Designing an antibody Fv against the Vibrio vulnificus SlyX homolog

Target, the SlyX homolog protein of Vibrio vulnificus: MTEKTIALLENRINDLECQVAFQEQTIEELNDALTQQQLLIAKMQDQMKYVVGKMKNMDSSNMVDPAKEPPPPHY

Starting Fv, numbered sequentially along each chain: VH: EVQLLESGGGLVQPGGSLRLSCAASGFTFSSFLMSWVRQAPGKGLEWVSSILQSGRTKYYADSVKGRFTISRDNSKNTLYLQMNSLRAEDTAVYYCARIYFGLRRHIFLFDVWGQGTTVTVSS VL: QAVLTQPASLSASPGASASLTCTLRSGINVIFRTIYWYQQKPGSPPQYLLRYKNDFKKQQGSGVPSRFSGSKDASANAGILLISGLQSEDEADYYCMIQRAPAYVFGGGTKLTVL

Here is the predicted structure of the unmutated complex.
């Protein structure tokens, strides 16, 4: 009786240890995915800052003196 | 010597059922995780299902979930796979495999394989 | 996108080296994964060859010759199986594997031909 109970408990402990190992692996995978997403977001933010900066410079330079602007080609 | 011997493969029509068995010997069966891995003709390896030491916790690939049931009888040193609602894409050699679980919980590998049993699902 | 990508075939001469790659898809970093390698000869079940996480956490399977080794190419996000001193018996299919708990994921396999 007691030896059977100990064996059943040990078997259940072994199952739980495997499940904990799976959970730890899943946590590591989620952390890795989160880190990669954070890097991508930072890259996208840098690209967005560059695009926004280009748009602001374009707006500033779009006020061209008509006397200095070359005429459009006629086709 | 450590051995795994599969049986129960055969020819079955789509929608049919088969039950695979795997007889284990030469090791303490109840101390190991067990798995089924399949290989379609001319194709690669695909994990199908695994079961923990006690038989209480079971895992399935999405492609078989709801149709296949893994089980084990530790008193008979036998692993089972009940396959229901079989499809043509289930045609494969089915391997029984032992999963070695390392002391540091981050090692899971298929260290012993059976010879495989062939399942053909065909009209 | 496939989780693990292996070239379908590779050829090399006897005595040369073969470098078999296993590329993980974007979102899975090879640096944090143990890459398991299996060999399968025609008509036989797969056999465990080795695993590699890093130079301190690696293991050669029982009876596997030392000319088989694992490594990684972090810039390619790939595990590598190196077979040096190729012999005719090395002609086989080679599978990489990772665990994505609770699942196990295999690559599509590489058929190595020794000319």
């Amino acid at each position: 009786m007691t030896e059977k109970t100990i064996a059943l408990l040990e078997n259940r402990i072994n199952d739980l240890e495997c499940q904990v190992a799976f959970q730890e692996q899943t946590i590591e995978e989620l952390n890795d995915a989160l880190t990669q997403q954070q890097l991508l977001i930072a890259k996208m933010q840098d690209q967005m800052k560059y695009v926004v900066g280009k748009m602001k410079n374009m707006d500033s330079s779009n006020m061209v003196d008509p006397a200095k602007e070359p005429p459009p080609p006629h086709y | 010597e450590v051995q795994l011997l599969e049986s129960g493969g055969g020819l079955v029509q789509p929608g049919g059922s088969l039950r695979l068995s795997c007889a284990a010997s030469g090791f303490t069966f109840s101390s190991f995780l067990m798995s089924w891995v399949r290989q379609a003709p001319g194709k690669g390896l695909e994990w199908v299902s695994s079961i923990l030491q006690s038989g209480r916790t079971k895992y399935y690939a999405d492609s078989v979930k709801g149709r296949f049931t893994i089980s084990r009888d530790n008193s008979k040193n036998t692993l089972y796979l009940q396959m229901n609602s079989l499809r043509a894409e289930d045609t494969a050699v089915y391997y029984c495999a032992r999963i070695y679980f390392g002391l540091r919980r981050h090692i899971f590998l298929f260290d012993v394989w059976g010879q495989g049993t062939t399942v053909t699902v065909s009209s | 996108q496939a989780v693990l990508t292996q070239p379908a075939s590779l050829s090399a001469s006897p005595g040369a080296s073969a470098s078999l790659t296993c590329t993980l898809r974007s979102g899975i970093n090879v640096i944090f994964r143990t890459i398991y390698w299996y060999q399968q000869k025609p008509g036989s079940p797969p056999q465990y060859l080795l695993r590699y996480k890093n130079d301190f956490k690696k293991q050669q399977g029982s009876g596997v010759p030392s000319r088989f080794s694992g490594s990684k190419d972090a810039s390619a996000n790939a595990g590598i199986l190196l077979i040096s001193g190729l012999q005719s018996e090395d002609e086989a299919d080679y599978y990489c594997m990772i665990q994505r708990a609770p699942a196990y994921v295999f690559g599509g396999g590489t058929k190595l031909t020794v000319l």

All structures and binding effects here were computed rather than measured, with each verdict resting on how a structure prediction model rated the interface.

1. Heavy-chain F to Y at position 101 and light-chain P to L at position 102 gave a predicted loss against the starting design, which remained the template. Neither Fv could be placed reliably on the target, so contacts could not explain the difference.

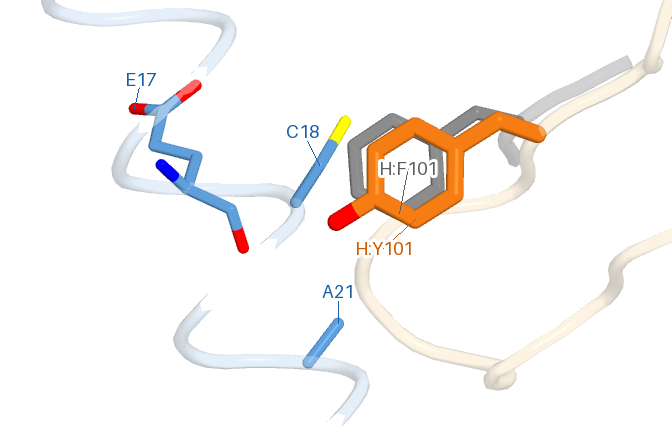
Heavy-chain F to Y at position 101 with target E17, C18 and A21; close-ups show old side chains in gray, new ones in orange and target residues in blue. In every panel, a dashed line is a polar contact in that particular model; the discussion ignores those that don't recur across predictions.

2. Heavy-chain Q to Y at position 53, with light-chain F to K at position 32 and A to G at position 101, gave a predicted gain and became the template. A credible pose emerged on a helical stretch of the target. In CDR-H2, Y53 lay against target N14, D15 and C18, with a backbone hydrogen bond to D15. In CDR-L1, K32 formed a salt bridge with target D32, while G101 in CDR-L3 grazed target F22, Q25 and T26. Lysine plausibly suited this acidic surface, though no mutation was tested alone.

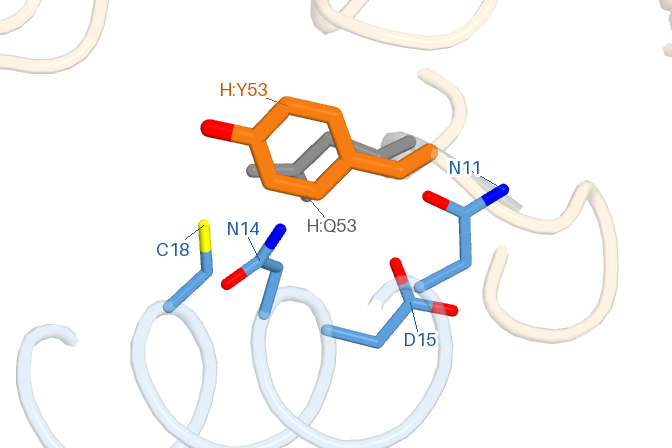
Heavy-chain Q to Y at position 53, with target N11, N14, D15 and C18.

3. Light-chain Q to K at position 99 and G to W at position 101 produced a large predicted loss. Both original CDR-L3 residues had touched target F22, and the variant no longer docked convincingly. Tryptophan may have been too bulky for the space around the glycine.

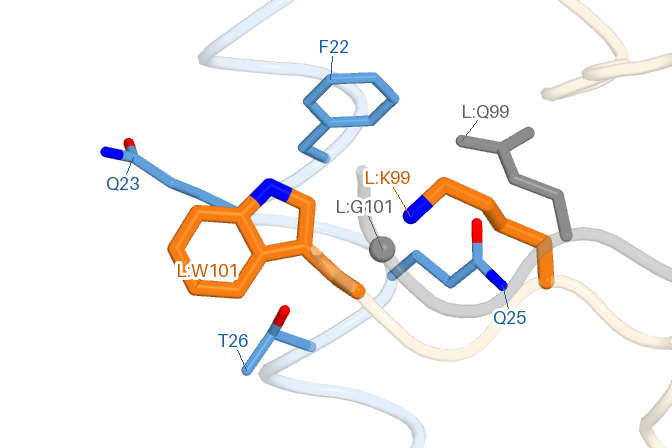
Light-chain Q to K at position 99 and G to W at position 101, with target F22, Q23, Q25 and T26.

4. With heavy-chain L to I at position 33 and H to K at position 106, the variant was superior by the score and became the template. Histidine had made no consistent contact, whereas the longer, positively charged lysine reached from CDR-H3 to pair with target E24. Light-chain K32 also gained a salt bridge to target E28. In CDR-H1, isoleucine touched target C18 more lightly than leucine had, so charge pairing seemed the likelier benefit.

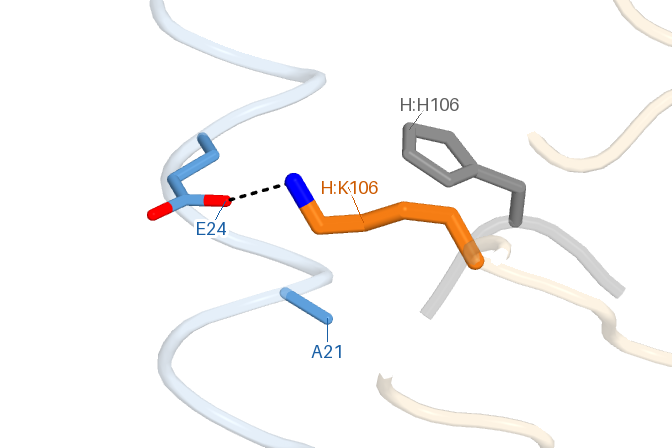
Heavy-chain H to K at position 106, with target A21 and E24.

5. Heavy-chain Y to K at position 53, plus light-chain Q to I at position 99 and Y to W at position 104, was inferior by the score. Heavy-chain K53 kept the backbone bond to target D15 but lost the ring's packing along N11, N14 and D15. Light-chain I99 could not make glutamine's side-chain hydrogen bond to target Q25. Closer contact between light-chain W104 and target F22 apparently did not compensate.

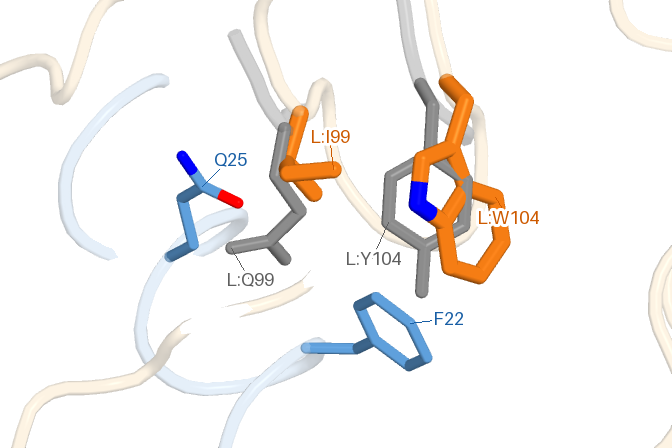
Light-chain Q to I at position 99 and Y to W at position 104, with target F22 and Q25.

6. Light-chain R to Y at position 33, Q to I at position 99 and P to F at position 102 brought a slight predicted loss. Tyrosine replaced a salt bridge to target E29 with a hydrogen bond, isoleucine lost the side-chain bond to target Q25, and phenylalanine covered target F22 as proline had. The salt bridges to target E24 and E28 also disappeared, perhaps offsetting new contacts around E29.

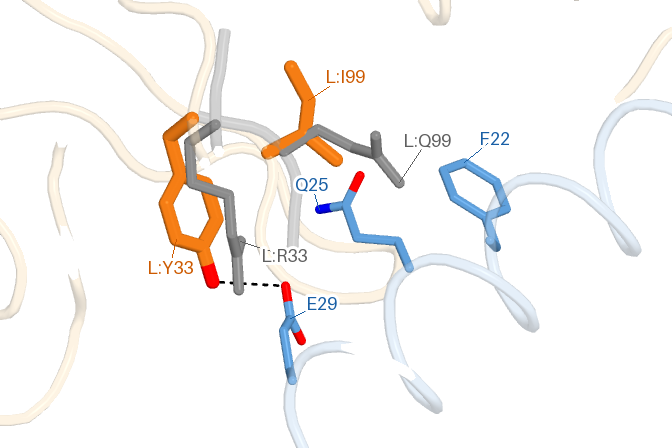
Light-chain Q to I at position 99 and R to Y at position 33, with target F22, Q25 and E29.

7. Pairing heavy-chain F to I at position 108 with light-chain R to N at position 33 led to a predicted loss. The CDR-H3 phenylalanine had rested against target A21 and F22, and the arginine had paired with target E29. Neither replacement held a stable contact, probably because both had less reach.

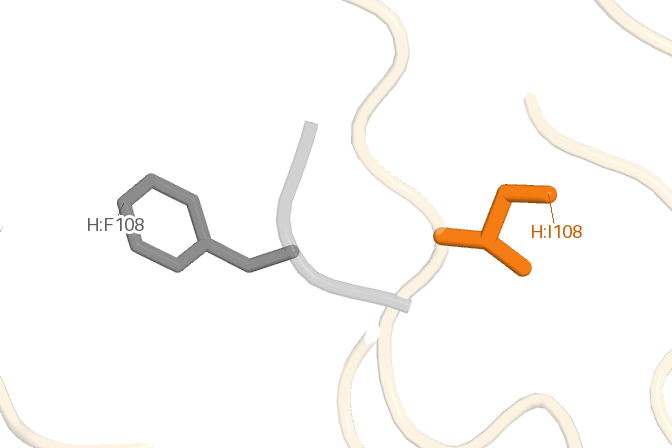
Heavy-chain F to I at position 108, with the old binder overlaid on the new pose and no target residue near enough to draw.

8. Heavy-chain L to A at position 103 and R to D at position 105, with light-chain R to Y at position 33, yielded a predicted gain and formed the new template. Alanine gave up leucine's contact with target E17, neither residue at heavy-chain position 105 engaged the target steadily, and tyrosine hydrogen-bonded to target E29 in place of a salt bridge. These contacts did not explain the improvement.

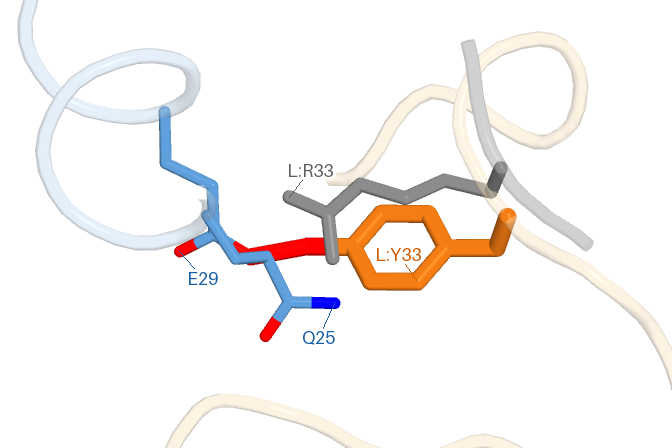
Light-chain R to Y at position 33, with target Q25 and E29.

9. The variant carrying heavy-chain T to Y at position 57, light-chain Q to K at position 99 and light-chain R to Q at position 100 was inferior by the score. Heavy-chain Y57 added contact with target D15, but light-chain K99 lost the side-chain bond to target Q25. Neutral light-chain Q100 only brushed target E29, where arginine had made a salt bridge. Those polar losses may have outweighed the extra packing.

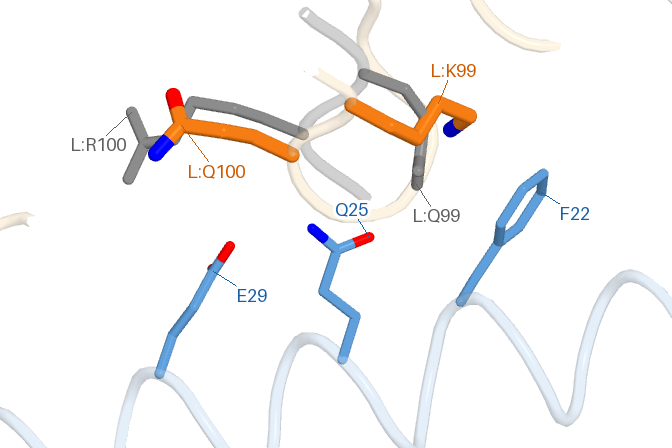
Light-chain Q to K at position 99 and R to Q at position 100, with target F22, Q25 and E29.

10. Heavy-chain T to K at position 57 and light-chain R to E at position 100 registered a predicted loss. Lysine leaned on target Q19 as threonine had. Glutamate, however, put a negative charge beside target E29, turning an attraction into a likely repulsion. Together with variant 9, this suggested that light-chain position 100 benefited from a positive charge.

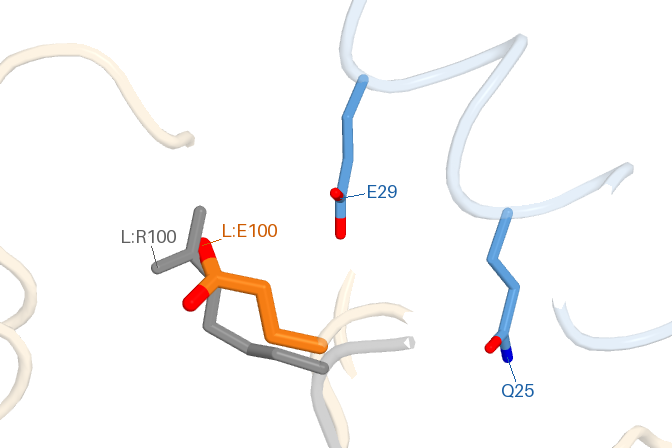
Light-chain R to E at position 100, with target Q25 and E29.

11. Heavy-chain L to M at position 52 and F to W at position 101, with light-chain Q to G at position 99, proved far inferior by the score. Methionine traded leucine's contacts with target C18 and Q19 for F22, and tryptophan lost touch with target E17. Glycine kept only the backbone bond to target Q25. The fit seemed to suffer across several loops at once, leaving no single culprit.

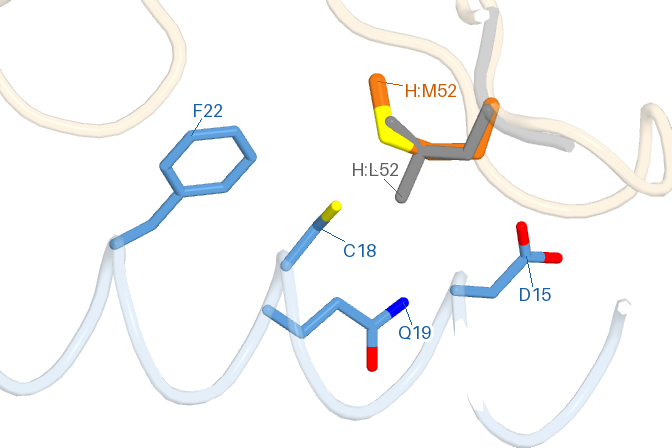
Heavy-chain L to M at position 52, with target D15, C18, Q19 and F22.

12. Reverting heavy-chain I to L at position 33, heavy-chain K to H at position 106 and light-chain Y to R at position 33 meant a predicted loss. Leucine regained its contact with target C18, and arginine its salt bridge to target E29. Histidine, usually uncharged, offered target E24 a hydrogen bond in place of a salt bridge, and light-chain K32 lost its pairing with target E28. This supported the electrostatic reading of variant 4.

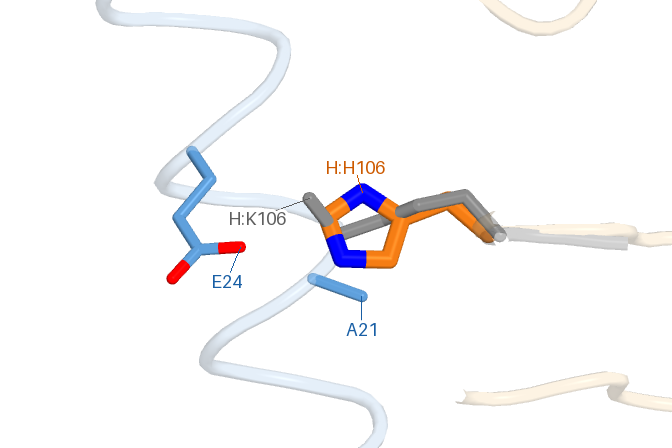
Heavy-chain K to H at position 106, with target A21 and E24.

13. Heavy-chain L to R at position 52 and R to Q at position 56, alongside light-chain G to M at position 101, resulted in a large predicted loss. Locally, each looked attractive: arginine paired with target D15, glutamine removed a positive charge near target R12, and methionine reached target T26 and E29. Yet heavy-chain Y53 and S54 lost their backbone hydrogen bonds to target D15. Preserving how CDR-H2 sat on the helix may have mattered more than adding a salt bridge.

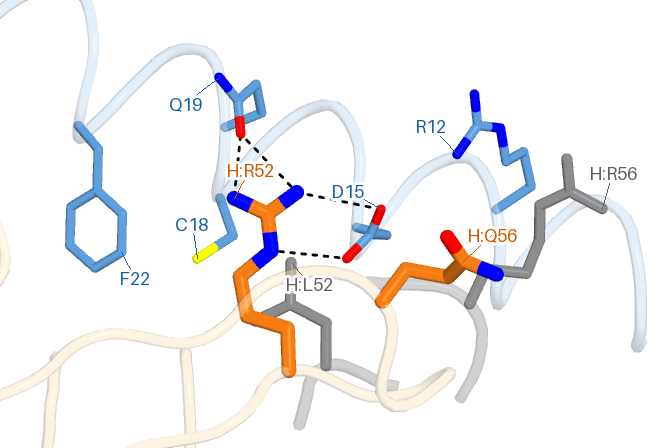
Heavy-chain L to R at position 52 and R to Q at position 56, with target R12, D15 and Q19.

14. Heavy-chain S to V at position 54, F to V at position 101 and K to W at position 106 left predicted binding about unchanged. Heavy-chain V54 exchanged serine's side-chain bond to target D15 for packing and kept the backbone bond, while heavy-chain V101 merely skimmed target C18. Tryptophan spread across target A21, E24, Q25 and E28, and heavy-chain R104 gained a salt bridge to target E17. Gains and losses possibly cancelled, and the template was kept.

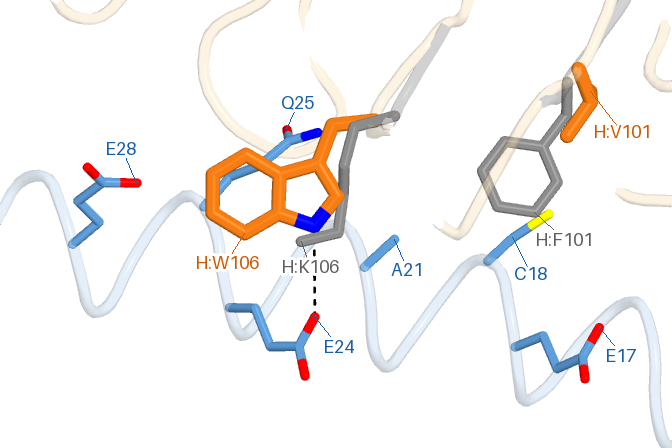
Heavy-chain K to W at position 106 and F to V at position 101, with target E17, C18, A21, E24, Q25 and E28.

15. With heavy-chain F to Y at position 101 and light-chain P to T at position 102, the Fv was inferior by the score. Tyrosine retained contact with target C18 and A21 but not E17. Threonine still met target F22, although the backbone bond from light-chain G101 moved from target Q25 to E29. Losing proline's rigidity might have altered the loop, but the contacts gave no firm explanation.

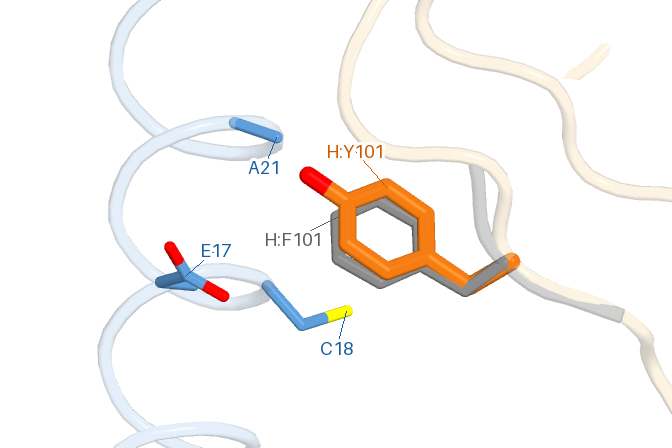
Heavy-chain F to Y at position 101, with target E17, C18 and A21.

16. Heavy-chain Y to P at position 53 and light-chain K to F at position 32 came out as a predicted loss. Proline, which has no backbone NH, touched only target N14, and the backbone bond to target D15 vanished. Phenylalanine lay against target D32 but could not replace the salt bridges to E28 and D32. Either mutation could have been responsible.

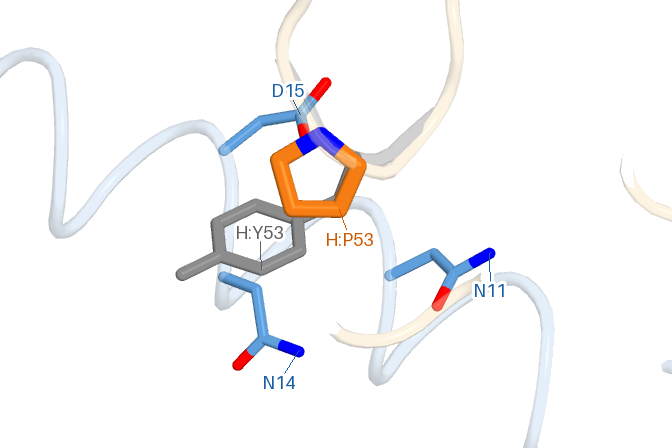
Heavy-chain Y to P at position 53, with target N11, N14 and D15.

17. Light-chain Y to R at position 33, Q to S at position 99 and G to A at position 101 scored about level with the template, which stayed in place. Arginine restored a salt bridge to target E29, though light-chain K32 lost its bridge to target E28. Serine still hydrogen-bonded to target Q25, and alanine fitted against target F22 and Q25 with the backbone bond intact. Small residues that preserved this bonding appeared to be tolerated.

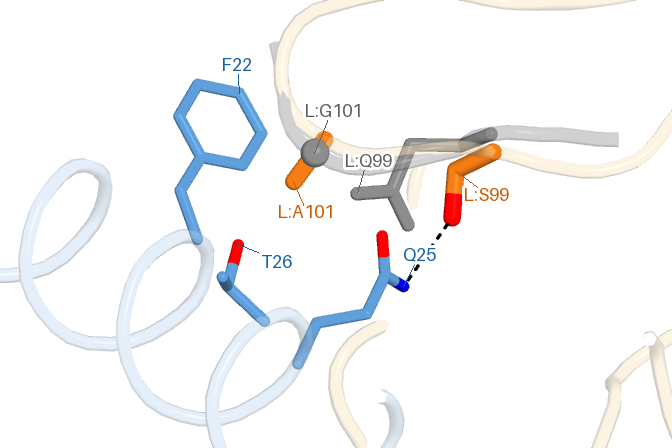
Light-chain G to A at position 101 and Q to S at position 99, with target F22, Q25 and T26.

The best design overall was variant 8, a large predicted gain over the start, with an interface modelled at moderate confidence. It carried the mutations from variants 2, 4 and 8: heavy-chain I33, Y53, A103, D105 and K106, and light-chain K32, Y33 and G101.

Final Fv: VH: EVQLLESGGGLVQPGGSLRLSCAASGFTFSSFIMSWVRQAPGKGLEWVSSILYSGRTKYYADSVKGRFTISRDNSKNTLYLQMNSLRAEDTAVYYCARIYFGARDKIFLFDVWGQGTTVTVSS VL: QAVLTQPASLSASPGASASLTCTLRSGINVIKYTIYWYQQKPGSPPQYLLRYKNDFKKQQGSGVPSRFSGSKDASANAGILLISGLQSEDEADYYCMIQRGPAYVFGGGTKLTVL

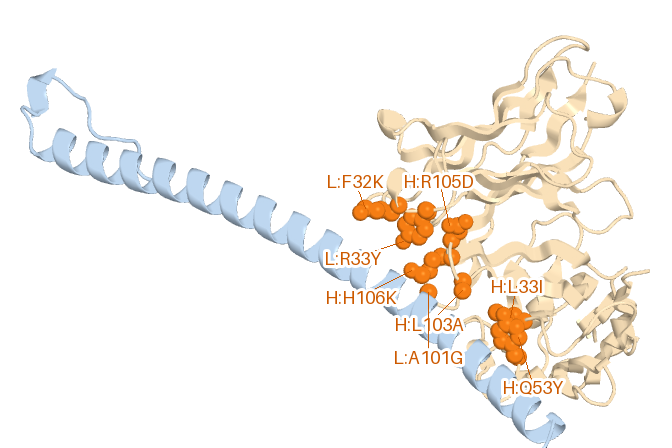
The final complex, with the target pale blue, the binder pale orange and side chains that differ from the start as orange spheres.

On this target, the predictions favored hydrophobic packing at the middle of the helical site, flanked by hydrogen bonds and positive charges. Heavy-chain L52 and the aromatic Y59, F101 and F108, with light-chain P102, covered the patch around target C18, A21 and F22. At one end, they favored an aromatic ring at heavy-chain position 53 and backbone bonds from heavy-chain positions 53 and 54 to target D15. At the other, heavy-chain K106 and light-chain K32 and R100 matched the acidic target residues E24, E28, E29 and D32, although tryptophan at heavy-chain position 106 was tolerated in one combination.

In the light chain, the predictions also favored a hydrogen-bonding glutamine or serine at position 99 facing target Q25, glycine or alanine at 101, and tyrosine or arginine at 33 facing target E29. They disfavored variants that put bulk at light-chain position 101, removed the positive charge at light-chain position 32 or 100, or replaced heavy-chain L52, Y53 or F108. Because every variant combined mutations, each of these preferences remains an inference.